Antibody Fv variants against a primosomal protein N' domain

The target was the primosomal protein N' 3' DNA-binding domain-containing protein from unclassified Betaproteobacteria.

Target sequence (residues written without a prefix): MFTLEIGQELEFIEPTHTEDGVLIPKGTRVRVGFIMPELLESNVTLVVLSGKLPETLTVPRHIVTVHCRPIQKAG

Starting Fv (heavy chain H: and light chain L:, each numbered sequentially): VH: EVQLLESGGGLVQPGGSLRLSCAASGFTFSIYLMSWVRQAPGKGLEWVSAISGRRGNTYYADSVKGRFTISRDNSKNTLYLQMNSLRAEDTAVYYCAKDQGFFDYWGQGTLVTVSS VL: DIQMTQSPSSLSASVGDRVTITCRASQSIGLYLNWYQQKPGKAPKLLIYAADILESGVPSRFSGSGSGTDFTLTISSLQPEDFATYYCQQAYGSFPYTFGQGTKVEIK

Every structure and binding outcome described here was computed, not measured.

1. H:R54K + L:Y49N was made on the starting Fv, the initial template. H:R54 in CDR-H2 formed a salt bridge with E19 and hydrogen bonds with E41 and N43, while framework L:Y49 lay against G33, F34 and T45. The pair was predicted to make the Fv bind far worse. No reliable pose emerged. Lysine keeps the charge but lacks arginine's spread of donors, and asparagine offers less packing surface, so either could have been responsible.

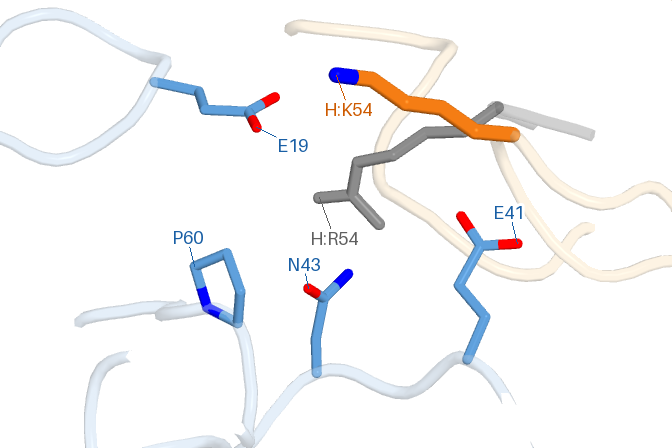
H:R54K near E19, E41, N43 and P60, with the old side chain gray, the new one orange and target residues blue. Here and below, any dashes link polar atoms that lie close in one sampled model; the discussion ignores those that don't recur across predictions.

2. H:Q100T + L:A91M altered both CDR3 loops. H:Q100 hydrogen-bonded to T58, and L:A91 sat against F34. Predicted binding was severely impaired, and the Fv could not be placed with confidence. Threonine may have been too short, or methionine too bulky.

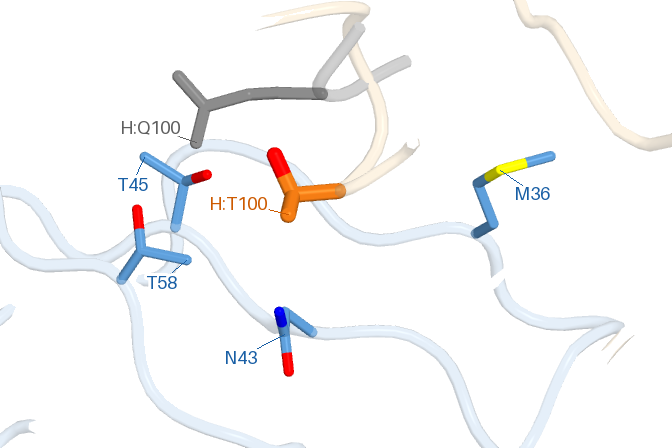
H:Q100T with M36, N43, T45 and T58.

3. L:Y32K + L:I53V replaced a CDR-L1 tyrosine resting on I6 and F34 and a CDR-L2 isoleucine covering G33. Given these edits, the Fv was expected to bind much worse. Its pose was uncertain. A charge beside hydrophobic residues was a plausible cause, though the smaller valine may have contributed.

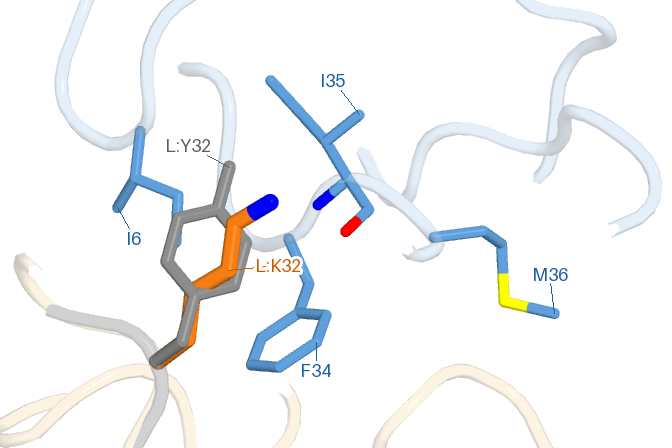
L:Y32K overlaid on the template's pose, with I6, F34, I35 and M36.

4. L:A91F put a ring in place of the methyl group touching F34. This edit alone made modelled binding far worse. No dependable pose was found, suggesting that there was too little room here for an aromatic side chain.

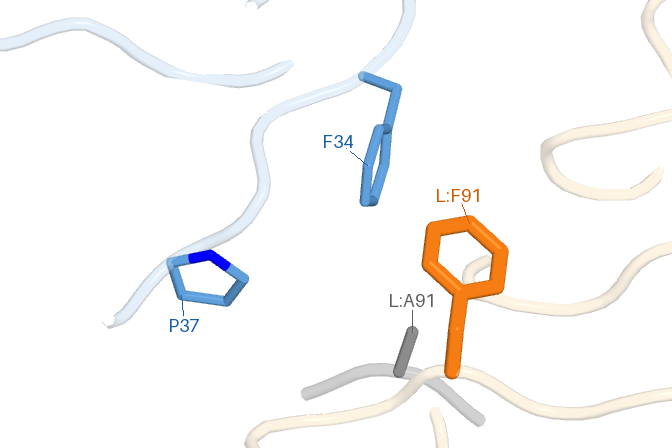
L:A91F with F34 and P37.

5. H:Y59P changed the CDR-H2 tyrosine that leaned on L39. Predicted binding was impaired. Proline made no lasting target contact, and H:F102 lost its contact with T45. The tyrosine ring probably supplied useful cover for the leucine, and proline may also have distorted the backbone.

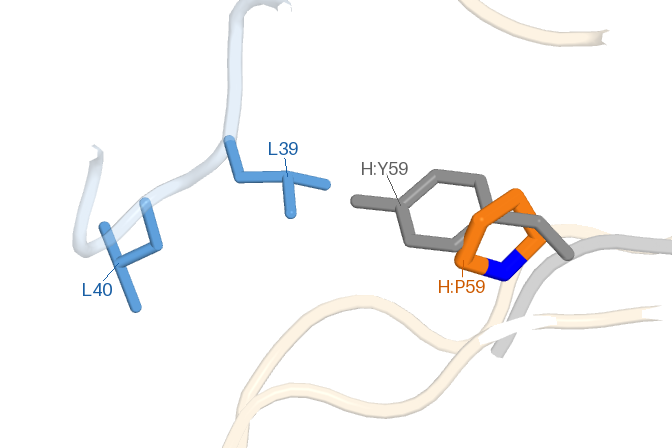
H:Y59P with L39 and L40.

6. H:S52Y + L:N34S changed a CDR-H2 serine lying against E41 and a CDR-L1 asparagine that grazed F34. The variant was expected to bind far worse, and its placement was unresolved. Tyrosine may have crowded the target loop around E41, but the edits were not separated.

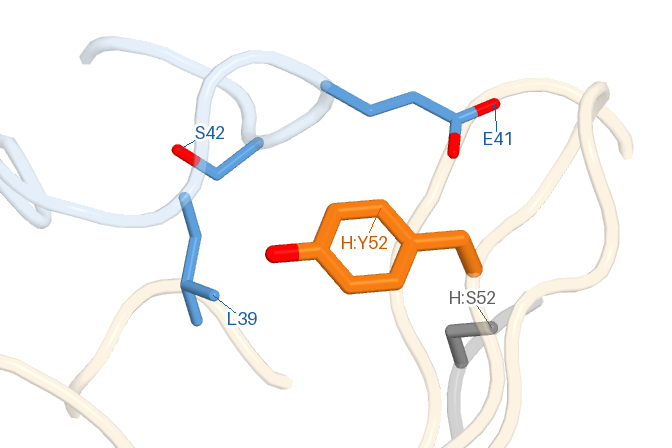
H:S52Y with L39, E41 and S42.

7. H:I31Q + L:G93W involved CDR-H1 and CDR-L3. H:I31 packed against E19 and made a backbone hydrogen bond to N43, while L:G93 only brushed P37, E38 and L39. The edits made predicted binding worse. Glutamine kept the backbone bond and tryptophan settled against E38, but the E19 packing and the H:Y32 hydrogen bond to D20 disappeared. These losses apparently outweighed the gain.

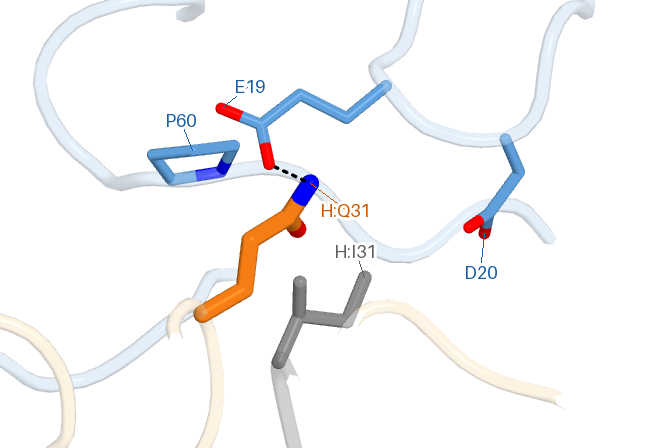
H:I31Q with E19, D20 and P60.

8. H:Q100N + L:I53N shortened the glutamine bonded to T58 and put a polar group in place of the isoleucine over G33. Modelled binding was impaired. L:N53 hydrogen-bonded to R31, but H:N100 merely skimmed F34 and T45, and L:Y49 lost its packing with F34. As in variant 2, a shorter residue may have been unable to reach T58, though neither variant isolated this.

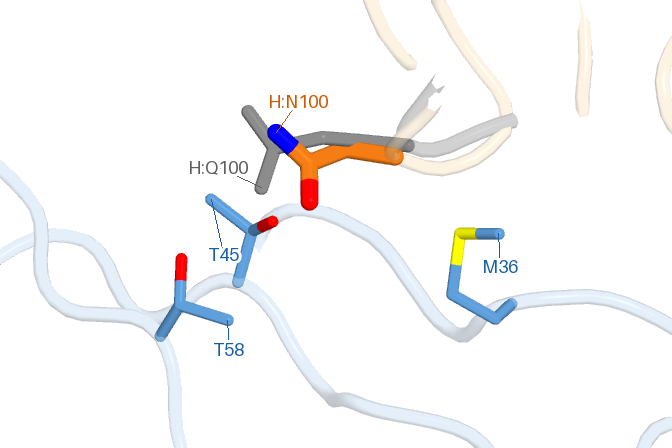
H:Q100N with M36, T45 and T58.

9. L:S56N replaced the CDR-L2 serine hydrogen-bonded to E55. With this edit, the Fv was expected to bind worse. Asparagine hardly met E55, and the distant backbone bond between H:R54 and E41 was also lost. The short hydroxyl side chain seemed better placed for the carboxylate.

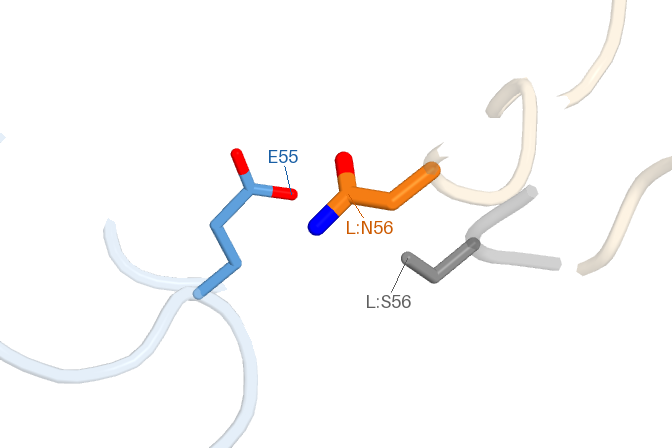
L:S56N with E55.

10. H:R54Q + L:A50K removed the charge paired with E19 and replaced a CDR-L2 alanine tucked against I6 and F34. The pair made computed binding far worse, with no trustworthy pose. Glutamine cannot form the salt bridge, and lysine brings bulk and charge to a hydrophobic patch; either might have sufficed.

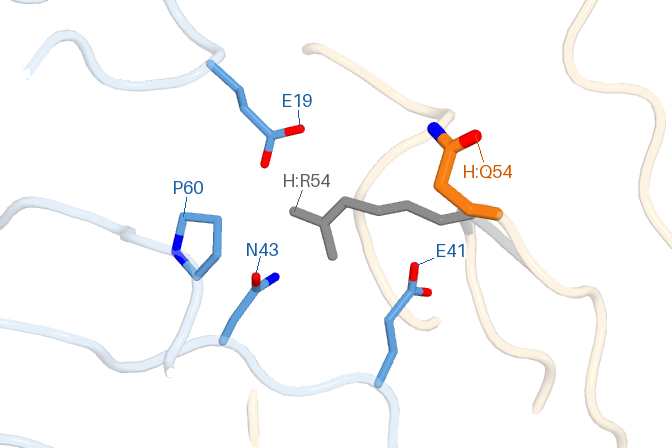
H:R54Q overlaid on the template's pose, with E19, E41, N43 and P60.

11. H:R54P changed only the arginine linking E19, E41 and N43. Predicted binding was severely impaired, and no clear pose formed. Together with variants 1 and 10, this suggested a need for arginine, although proline also constrains the loop and removes a backbone donor.

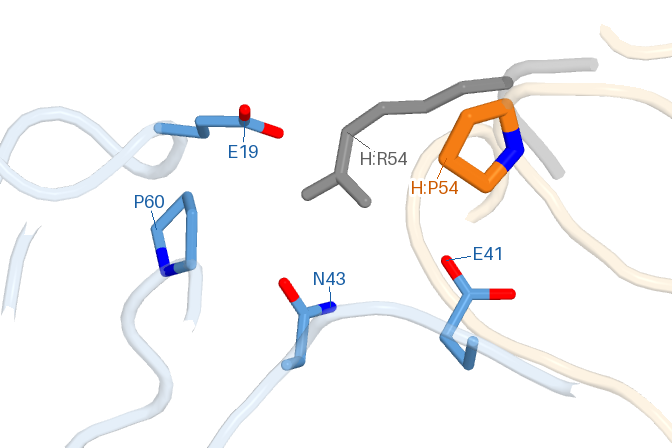
H:R54P with E19, E41, N43 and P60.

12. H:Y32H + L:S94N changed a CDR-H1 tyrosine that hydrogen-bonded to D20 and rested on T58, plus a CDR-L3 serine with no consistent target contact. The Fv was expected to bind much worse and had no well-defined pose. Histidine might not have reached D20, though an indirect effect of L:S94N remained possible.

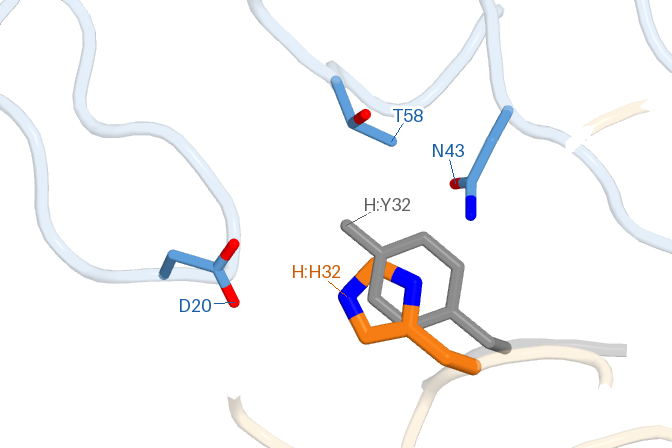
H:Y32H with D20, N43 and T58.

13. L:I53Y enlarged the residue covering G33. It made the Fv bind better in the prediction, and the variant became the template. Tyrosine spread over I6, R31, G33 and V47 and hydrogen-bonded to the backbone of G7 and V32, while L:Y49 lost its F34 packing. Glycine's lack of a side chain probably left room for the ring.

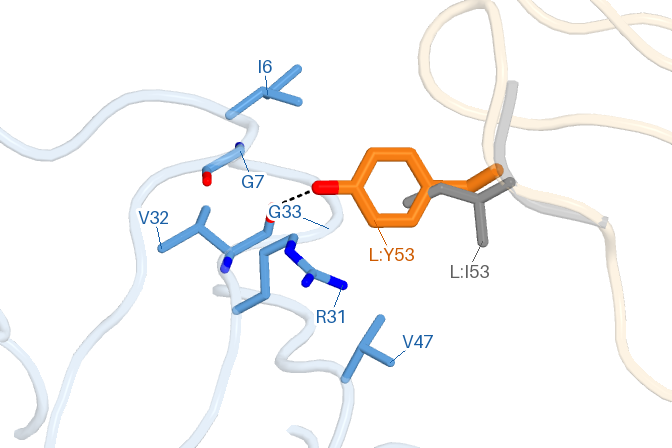
L:I53Y with I6, G7, R31, V32, G33 and V47.

14. H:G53D + H:F102Y changed a CDR-H2 glycine whose backbone bonded to E41 and a CDR-H3 phenylalanine lying on F34 and T45. Modelled binding was severely impaired, and the pose was indeterminate. Aspartate near E41 could have caused repulsion or strained the loop, but this variant alone could not assign the cause.

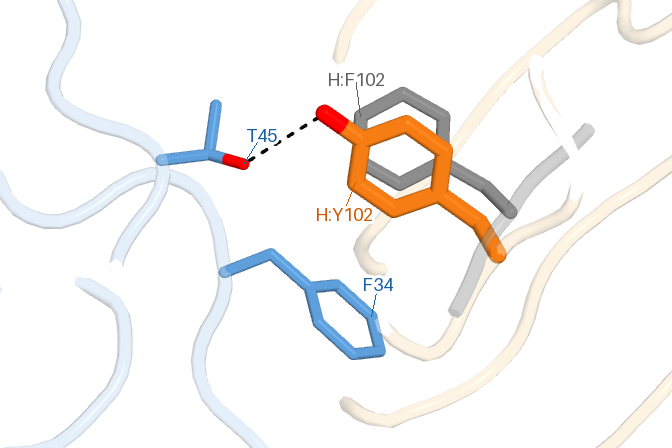
H:F102Y with F34 and T45.

15. L:L31D + L:Y32F altered neighboring CDR-L1 residues that both touched I6, with L:Y32 also meeting F34. Given this pair, the Fv was expected to bind far worse. No convincing pose appeared. Phenylalanine retained the ring, making a carboxylate beside I6 the likelier problem, although the lost hydroxyl could have mattered.

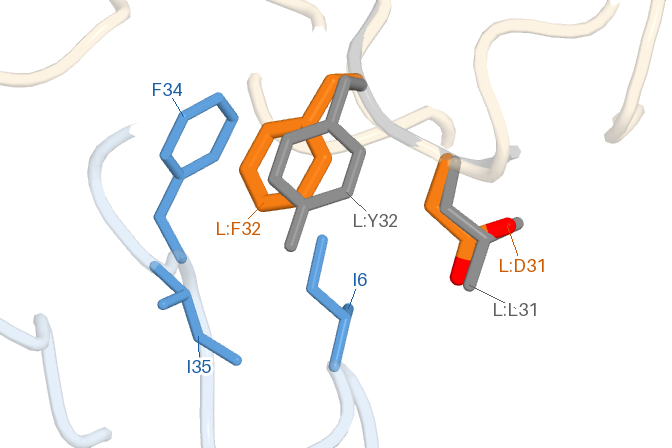
L:L31D + L:Y32F overlaid on the template's pose, with I6, F34 and I35.

16. H:L33A + H:F102Y trimmed a CDR-H1 leucine in marginal contact with M36 and L40 and added a hydroxyl to the ring on F34 and T45. The pair made predicted binding better and was carried forward. H:Y102 kept its packing and hydrogen-bonded to T45. H:A33, H:A50 and H:S52 now packed against L40, and L:N34 against F34, while H:Y32 lost a hydrogen bond to T58. Alanine may have opened a pocket for L40, though neither edit was tried alone. The result also pointed to H:G53D as the likely problem in variant 14.

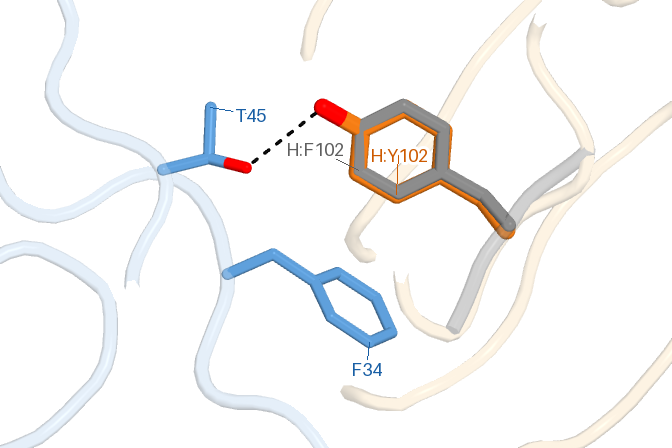
H:F102Y with F34 and T45.

17. L:Y53L + L:A91G replaced the tyrosine spanning I6, R31, G33 and V47 and bonded to the V32 backbone, along with the alanine against F34. Predicted binding was improved, and this became the template. Leucine packed only on G33, glycine barely reached F34 and P37, and L:N34 lost its F34 packing. The contacts did not explain the gain. Extra room at L:G91 would fit the results with methionine and phenylalanine, but that edit was not isolated.

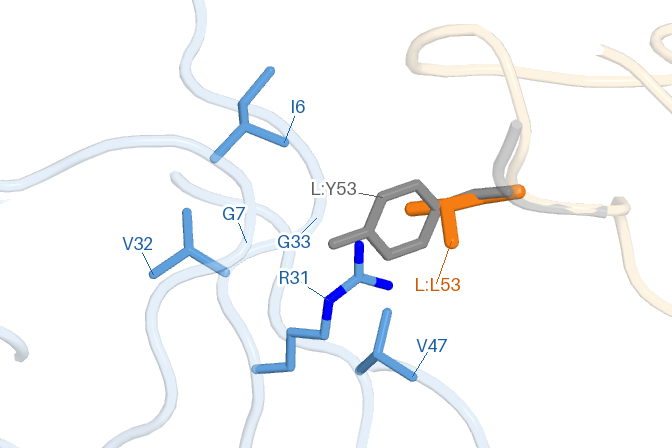
L:Y53L with I6, G7, R31, V32, G33 and V47.

18. L:Y32N replaced the ring that by now lay across I6, F34 and I35. With this edit, the Fv was expected to bind far worse. Asparagine retained only F34, while H:Y32 lost its packing with D20 and L:S56 its bond to E55. A small polar residue probably could not cover this hydrophobic patch.

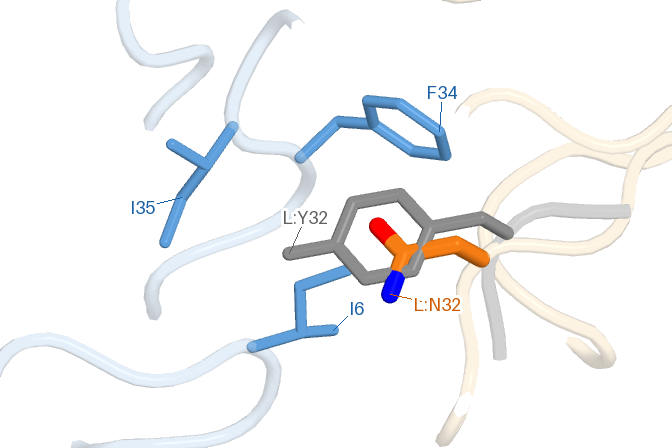
L:Y32N with I6, F34 and I35.

The best design was variant 17, which differed from the start by H:L33A + H:F102Y + L:I53L + L:A91G. It was predicted to bind far better than the starting Fv, with a confidently modelled interface.

Final sequence: VH: EVQLLESGGGLVQPGGSLRLSCAASGFTFSIYAMSWVRQAPGKGLEWVSAISGRRGNTYYADSVKGRFTISRDNSKNTLYLQMNSLRAEDTAVYYCAKDQGYFDYWGQGTLVTVSS VL: DIQMTQSPSSLSASVGDRVTITCRASQSIGLYLNWYQQKPGKAPKLLIYAADLLESGVPSRFSGSGSGTDFTLTISSLQPEDFATYYCQQGYGSFPYTFGQGTKVEIK

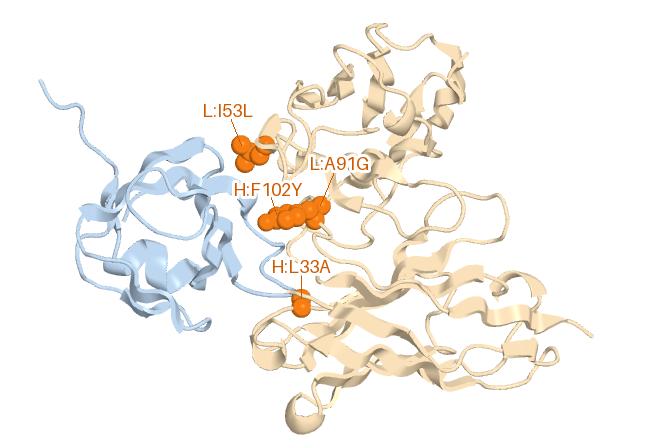
The final complex, with the target pale blue, the Fv pale orange and side chains differing from the start as orange spheres.

Overall, the predictions favored hydrophobic cover for the target's I6, G33, F34 and I35, supplied by L:L31, L:Y32, L:Y49, L:A50 and L:L53, with H:Y102 packing on F34 and bonding to T45. Tyrosine also suited the position over G33. The loop bearing L39 and L40 was best accommodated by small residues at H:A33, H:A50 and H:S52, flanked by the rings of H:Y59 and L:F95.

On the polar side, the predictions favored H:R54 for salt bridges to E19 and E41 and a hydrogen bond to N43, with backbone bonds from H:G53 to E41 and from H:I31 to N43. They also favored keeping hydroxyls at H:T28 and H:Y32 for D20 and at L:S56 for E55, and the long amide of H:Q100 for T58.

The changes to avoid, several inferred only from paired edits, were bulk at L:G91 or H:S52, charged or small polar residues against I6 and F34, an acid near E41, proline at H:R54 or H:Y59, and shortened hydrogen-bonding side chains. New contacts alone did not guarantee better predicted binding.